# Antibody Fv design against a MoaD/ThiS family protein

The target was a MoaD/ThiS family protein from Candidatus Bathyarchaeota archaeon.

Target sequence: MVCVRVRFYASLRDEIGAEEVVMYLSDSSFYSLLSRLKALFDGRADRLFSEDGKLRDGLIVSVNNSIVHLSNVRELKLCENDIVDFMPAPSGG

Starting Fv, numbered sequentially along each chain: VH: QVQLVQSGAEVKKPGSSVKVSCKASGGFKENYAIGWVRQAPGQGLEWMGVIYPDDGDTDYPQRFQGRVTITADESTATAYMELRSLRSDDTAVYYCARAFVFYKGNYLILYWGQGTLVTVSS VL: DIQMTQSPSSLSASVGDRVTITCRASDMVGLGLNWYQHKPGEAPKLLIYSAYILHTGVPSRFSGSGSGTDFTLTINNLQPEDFATYYCQQSYKSPTSFGGGTKVEIK

Predicted complex (target, then binder):
Amino acid sequence: MVCVRVRFYASLRDEIGAEEVVMYLSDSSFYSLLSRLKALFDGRADRLFSEDGKLRDGLIVSVNNSIVHLSNVRELKLCENDIVDFMPAPSGG
Amino acid sequence: QVQLVQSGAEVKKPGSSVKVSCKASGGFKENYAIGWVRQAPGQGLEWMGVIYPDDGDTDYPQRFQGRVTITADESTATAYMELRSLRSDDTAVYYCARAFVFYKGNYLILYWGQGTLVTVSS
Amino acid sequence: DIQMTQSPSSLSASVGDRVTITCRASDMVGLGLNWYQHKPGEAPKLLIYSAYILHTGVPSRFSGSGSGTDFTLTINNLQPEDFATYYCQQSYKSPTSFGGGTKVEIK
């Protein structure tokens, strides 16, 4: 069980209606975090996720200030007190 | 919008039982549980227990163990709370609650039903 | 089981005041503490979770602080719609439990 902090920046903050949430993960995979965030935000989840459940295009994600490359996300494991940031890409794309 | 709609008020005699229903519009959802909270007149909120509709698991505080049964019918998206061997001090407003489950035992109640008054009197 | 002690049990305050409500756990609950507002004739509603995170739509005059065993709900610039009873809930260990409530009355 790990406890992580998730933060939302710029337009995401307003659309989600939260600057930060605290999440508890029994499965410490990054994929598990995404699934749990989708469930927590319920009807607001479409700002972060496409209809197929994957992260929407045009988002930058970092863990402890290190950008997460989507090719590595399946292997990524989170640790206790990790900070995960979501933000819109500058180009919107 | 999730809405929780509960059954109507009931008047019961001591020794009987009551079964309150709670319909979750939009169905039960993964990562959510249905809990029950009551409030007796002039008293605070009291947790009664929870069901996880995904696997049917339940958890009850020791004071209600053996007296309360919480069930869920996924086909109708309805949860039920049955309280047996009613006493006058069971008179209360009973709320169902839809809670996000951070982990089993950690419930954030995001949605509350409208409440059901149960009056127990001879 | 973890007992939650709220204080005060009631208070009276004027519009514009700062109100502070405390909640103490009988054992460590980390950040697993939520605050609810309950008005007569209505269902309770969520204000703050994880000790300090405002729920969507809650006015910023509400804030929460604390960790471990001692927690505070603060209402700045009290408004007429803020008269209610406030409850903390520990959600760290099963069974979850509520504080006894704090009734806030507007003068």

All structures and binding effects described here were computed, not measured.

## The heavy-chain loops at the target helix

VH N31D + F100D gave a large predicted loss, and the variant could not be placed reliably on the target. In the starting design, VH N31 in CDR-H1 hydrogen-bonded to target R36 and lay against R36 and A39. VH F100 in CDR-H3 rested on target M23, R36, A39 and L40. Aspartates might seem suited to a nearby arginine, but most of this patch is nonpolar, and burying a charge at position 100 was probably costly.

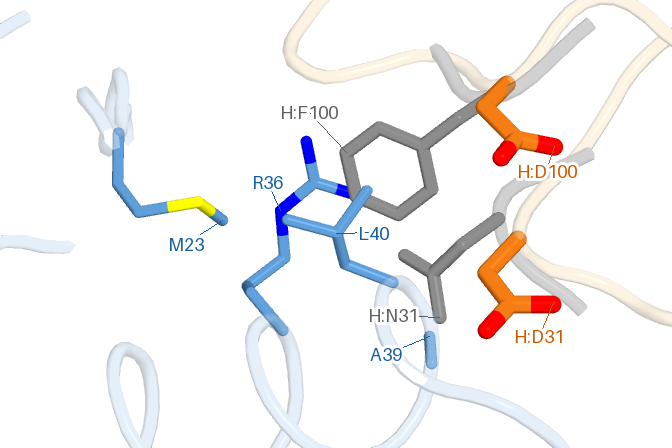
VH N31D + F100D overlaid on the parent pose near target M23, R36, A39 and L40, with old side chains gray, new ones orange and target residues blue. Dashes in these pictures mark polar contacts in a single prediction; the text follows the consensus of the predictions, so the two can differ.

VH F100L + VL I53T was also predicted to bind much more weakly, again without a dependable pose. Leucine kept position 100 hydrophobic but gave up the broad face of the ring. Threonine shortened VL I53, a CDR-L2 residue that had covered target E20, V21 and V22. This variant alone could not apportion the loss, and the starting design remained the parent sequence.

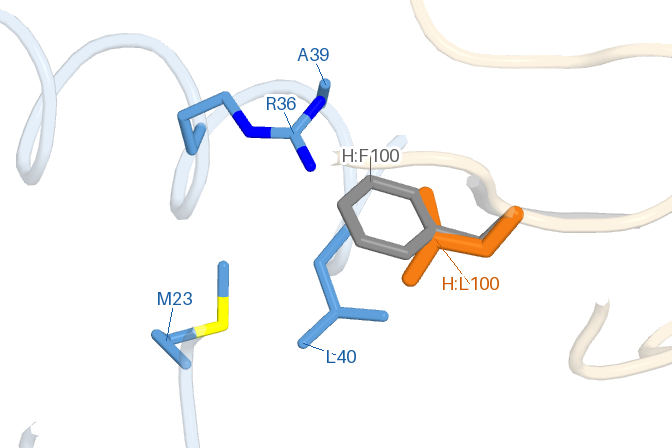
VH F100L overlaid on the parent pose beside target M23, R36, A39 and L40.

## The light chain along the target strand

VL Y52F + I53T brought a predicted gain and became the parent sequence. VL Y52 had lain against target E20 and hydrogen-bonded to it. Phenylalanine lost that bond but kept the packing and extended it to V22. VL T53 traded the isoleucine's nonpolar contacts for a hydrogen bond to the E20 backbone, a plausible partner for a short hydroxyl side chain beside a strand. Neither change was isolated, but the tolerance of I53T here pointed to F100L as the likelier problem in the previous variant.

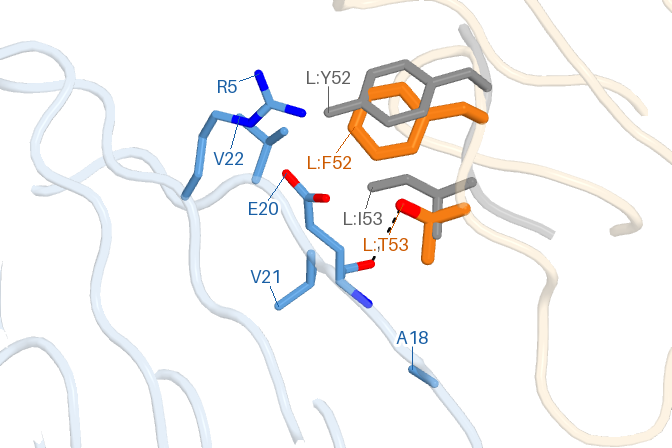
VL Y52F + I53T with target R5, A18, E20, V21 and V22.

VL L31V, in CDR-L1, was predicted to bind more tightly and was carried forward. The leucine had only grazed target V22 and Y24, and the valine only grazed Y24, so the contacts did not explain the gain. A shorter, β-branched residue may have suited the loop's shape better.

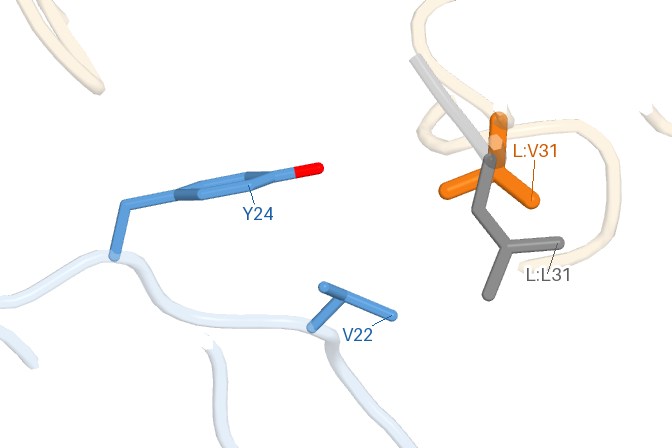
VL L31V near target V22 and Y24.

## CDR-H1 and the aromatic residues of CDR-H3

With VH N31Y + Y103A, the Fv was expected to be a much weaker binder. Tyrosine at VH 31 gave up the hydrogen bond to target R36 but spread across S35, R36 and A39. VH Y103 had sat against target M1 and Y24, whereas alanine scarcely reached M1. Across the interface, VL T56 also lost its hydrogen bond to the target G17 backbone. Removing the ring at position 103 was the most evident cost.

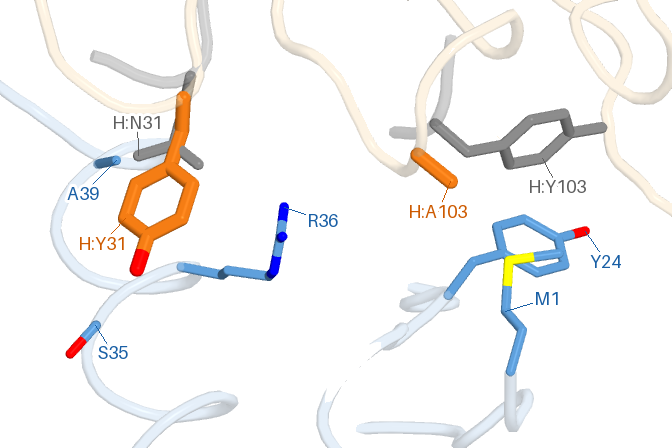
VH N31Y + Y103A with target M1, Y24, S35, R36 and A39.

VH N31Y + VL G30S produced a predicted gain, and both changes entered the parent sequence. VH Y31 again covered target S35, R36 and A39, this time also hydrogen-bonding to S35. VL position 30 made no lasting contact as either glycine or serine. The tyrosine was therefore the likelier contributor, although serine could have influenced its own loop, and the result cast further suspicion on Y103A in the preceding variant.

The gain came even though target R36 lost its packing with VH F100 and its hydrogen bonds to the backbone of VH V101 and F102.

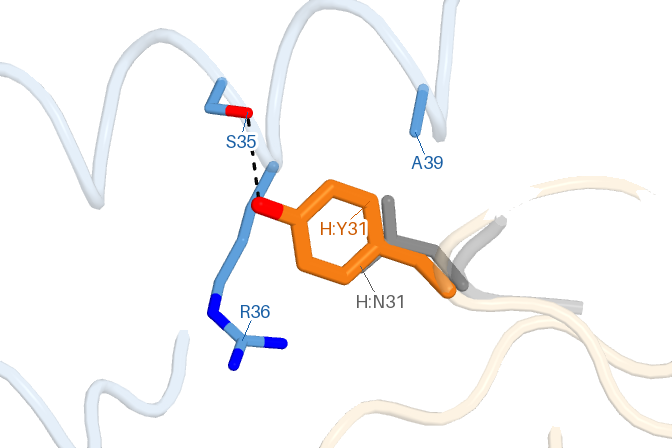
VH N31Y beside target S35, R36 and A39.

For VH Y32F + F102I, the predicted loss was large, and no convincing complex emerged. VH Y32 had rested on target A39 and hydrogen-bonded to its backbone, which a phenylalanine side chain cannot do. VH F102 had lain across target M23 and Y24, a surface that plausibly suits a flat ring better than a branched chain. Either change could have been responsible.

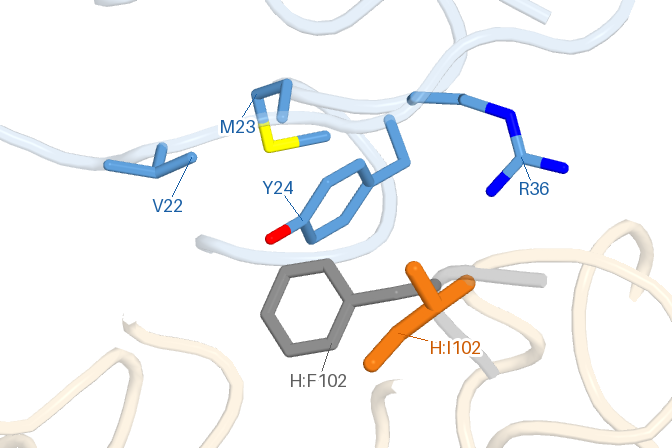
VH F102I with target V22, M23, Y24 and R36.

VH F102I + VL V31Y was likewise predicted to bind far more weakly. VH I102 kept contact with target Y24 but lost M23. VL V31 had by then settled against target V22, and tyrosine kept that contact while hydrogen-bonding to R5 and, through its backbone, to Y24. VL S30 also bonded to Y24, and CDR-H3 recovered its contacts with R36.

These additions did not rescue the variant. The change shared with the previous one suggested that VH F102 mattered, though a bulky residue at VL 31 may have carried its own cost.

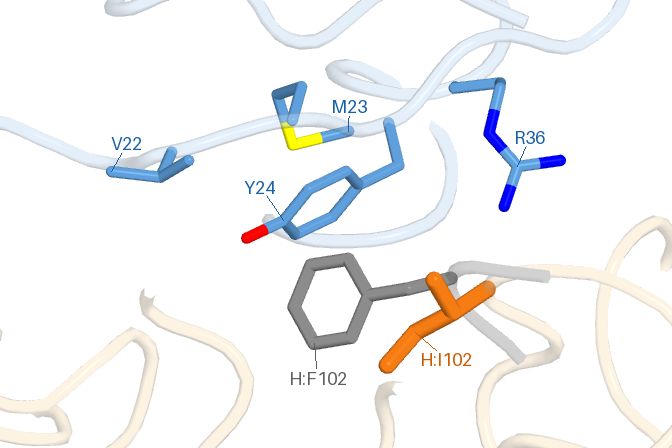
VH F102I with target V22, M23, Y24 and R36.

A large predicted loss also followed VH F100L + L110K. The leucine at VH 100 still met target A39 and L40 but no longer reached M23. VH L110 had made no consistent contact, whereas lysine formed a salt bridge with target D42 and a hydrogen bond to the L40 backbone. VH Y111 also bonded to D42, and VL Y49 gained contact with L40.

Meanwhile, packing was lost between VH Y32 and target A39, VH F102 and Y24, and VL S50 and V22. The Fv appeared to have shifted, exchanging close nonpolar fit for polar bonds that did not compensate.

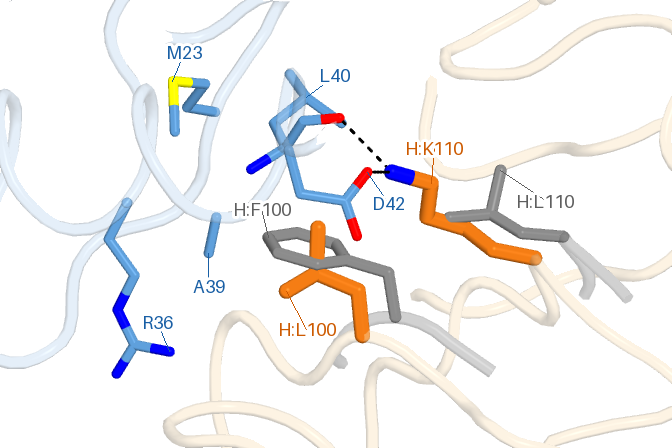
VH F100L + L110K with target M23, R36, A39, L40 and D42.

VH K29A + F100M was expected to be a far weaker binder and yielded no trustworthy pose. Alanine removed the salt bridge from VH K29 to target D42. Methionine offered a flexible hydrophobic chain in place of the rigid ring that had spanned target M23, A39 and L40. The result fitted a preference for phenylalanine at VH 100, but the missing salt bridge could also account for it.

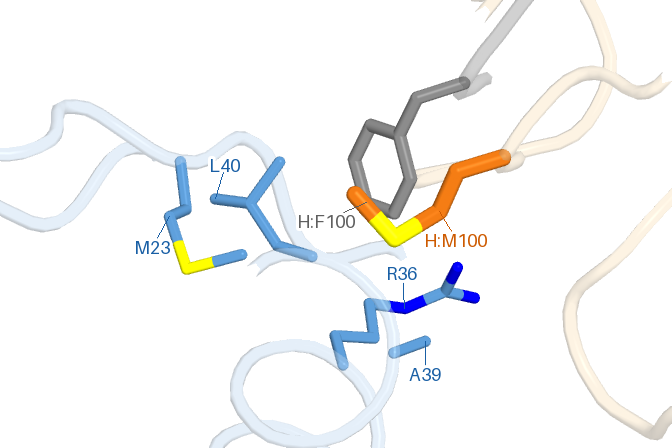
VH F100M beside target M23, R36, A39 and L40.

## CDR-L2 and the surrounding rim

VH Y31I + VL S50D was predicted to bind much more weakly, with its position on the target left uncertain. Isoleucine could supply neither the hydrogen bond from VH Y31 to target S35 nor a ring to cover the helix. VL S50 had sat against target V22, so aspartate would have put a charge beside a nonpolar side chain on a strand that also carries E20. Both changes were plausible liabilities.

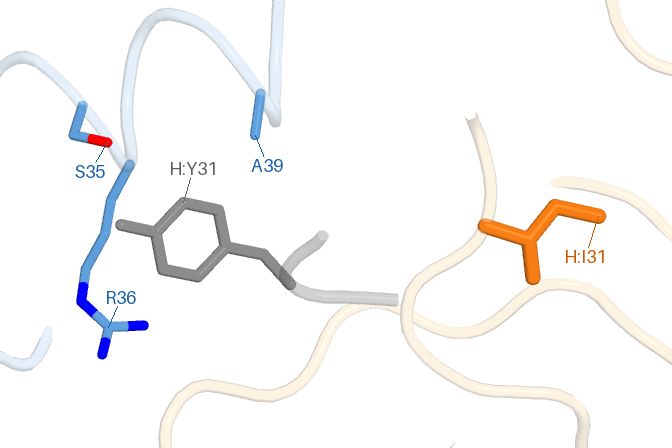
VH Y31I overlaid on the parent pose near target S35, R36 and A39.

The single framework change VL Y49T caused a large predicted loss. Tyrosine had rested on target V21, while threonine made no sustained contact. CDR-H3 regained its packing and backbone hydrogen bonds with target R36, to no net benefit. The tyrosine probably supplied reach that threonine lacked, and it may also have supported the neighbouring loops.

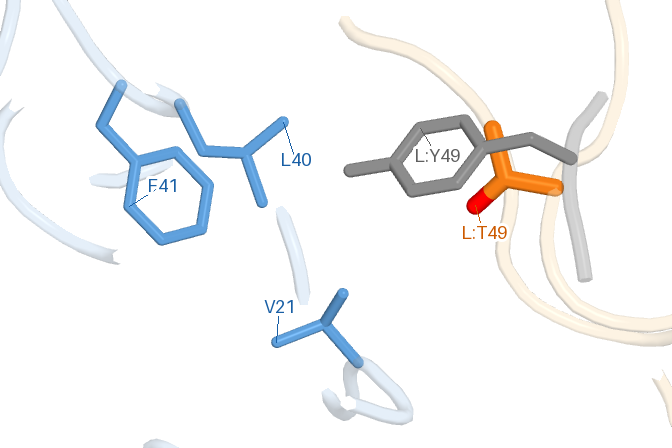
VL Y49T with target V21, L40 and F41.

VH F100L + N106S was expected to be a much weaker binder, and its binding mode was unresolved. VH N106 had only brushed target Y24, whereas VH F100 had bridged M23 on the strand to A39 and L40 on the helix. F100L had now accompanied a large predicted loss with each of its different partners, making it the likelier cause.

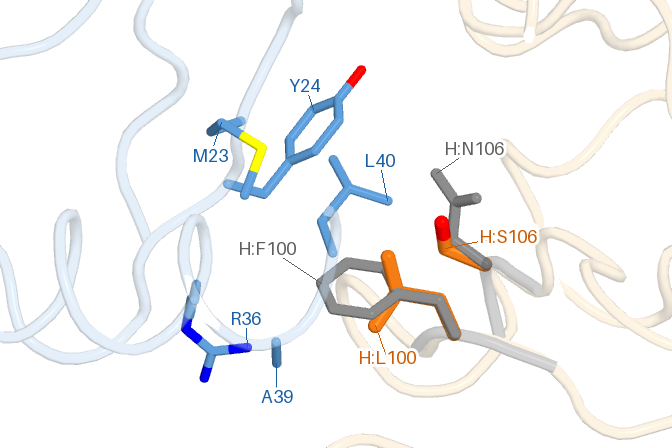
VH F100L + N106S overlaid on the parent pose near target M23, Y24, R36, A39 and L40.

VL S50N + L54A left predicted binding essentially unchanged, so the parent sequence was kept. Asparagine preserved the serine's contact with target V22 and added a hydrogen bond to its backbone, and the VH V101 backbone bonded to R36 again. VL position 54 only skimmed target G17 before and after. Both positions seemed tolerant of these neutral residues, unless their effects cancelled.

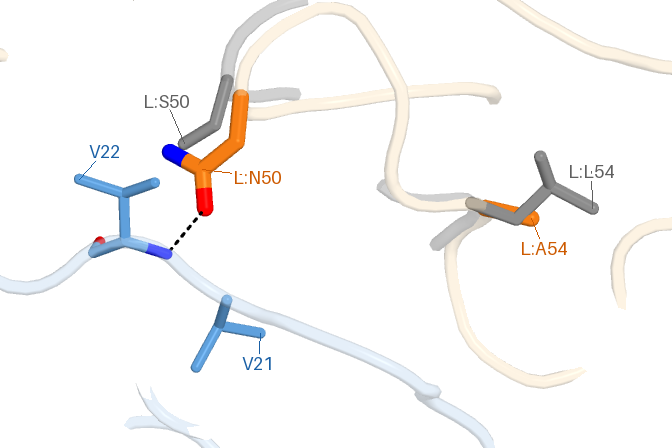
VL S50N + L54A near target V21 and V22.

VH N106E + VL T56A gave a large predicted loss and no reliable pose. Alanine trimmed VL T56, which had lain against target R44, while glutamate added a charge to CDR-H3 near target Y24. These modest contacts did not readily explain so large an effect, and the responsible change remained unknown.

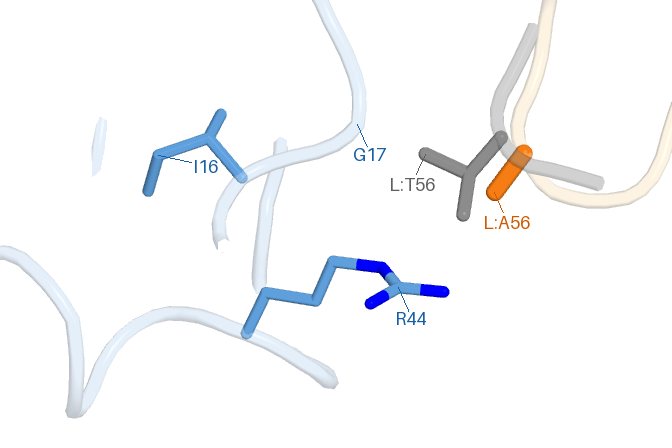
VL T56A overlaid on the parent pose near target I16, G17 and R44.

VH Y31W was predicted to bind more weakly and was not kept. Tryptophan still hydrogen-bonded to target S35 and covered R36 and A39, but it lost the tyrosine's packing against S35. The backbone of VH V101 and F102 once more bonded to R36. The larger ring probably fitted the helix surface less closely.

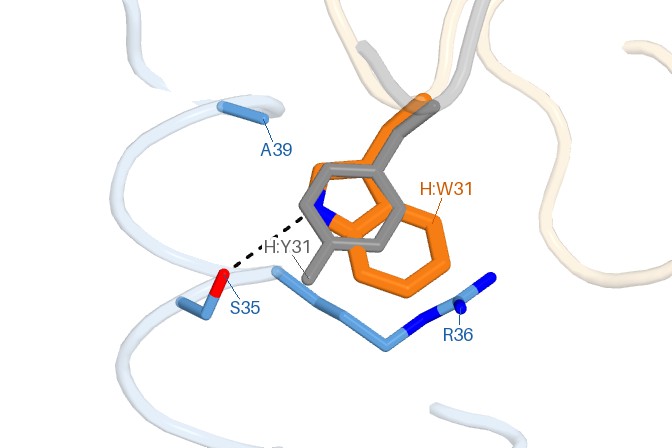
VH Y31W beside target S35, R36 and A39.

## The resulting interface

The best design combined VH N31Y with VL G30S + L31V + Y52F + I53T. It was predicted to bind much more tightly than the starting Fv, although its modelled interface was only moderately certain.

Final sequence: VH: QVQLVQSGAEVKKPGSSVKVSCKASGGFKEYYAIGWVRQAPGQGLEWMGVIYPDDGDTDYPQRFQGRVTITADESTATAYMELRSLRSDDTAVYYCARAFVFYKGNYLILYWGQGTLVTVSS VL: DIQMTQSPSSLSASVGDRVTITCRASDMVSVGLNWYQHKPGEAPKLLIYSAFTLHTGVPSRFSGSGSGTDFTLTINNLQPEDFATYYCQQSYKSPTSFGGGTKVEIK

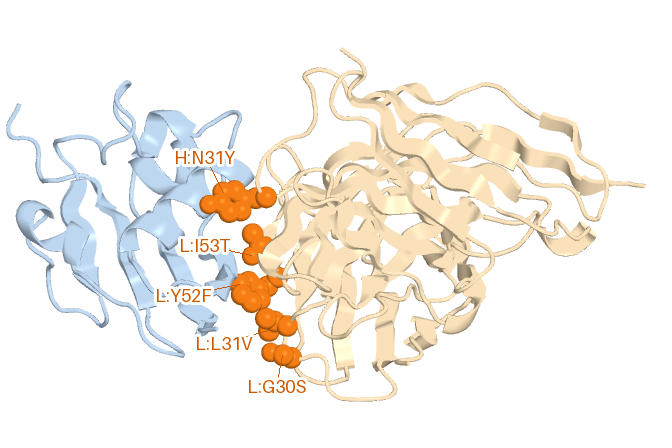
The final complex, with the target pale blue, the Fv pale orange and the side chains that differ from the start as orange spheres.

On the target's helix and neighbouring strand, the predictions favored aromatic coverage: VH F100 over M23, A39 and L40, VH F102 over M23 and Y24, and VH Y103 over M1 and Y24. Every variant that replaced one of these rings showed a large predicted loss, though always alongside another change. Tyrosine was preferred to tryptophan at VH 31, against target S35. The best design also retained VH Y32 bonded to the A39 backbone and VH K29 paired with D42.

Along target E20 to V22, the predictions favored tyrosine at VL 49, a small neutral residue at VL 50, and the pairing of F52 with a backbone-bonding T53. Valine was preferred to leucine at VL 31, and VL T56 against target R44 appeared worth keeping.

The predictions argued against shrinking the contacting rings, placing acidic residues beside nonpolar patches, or trading packing for extra polar bonds. In particular, hydrogen bonds from the CDR-H3 backbone to target R36 returned in several variants without any predicted gain.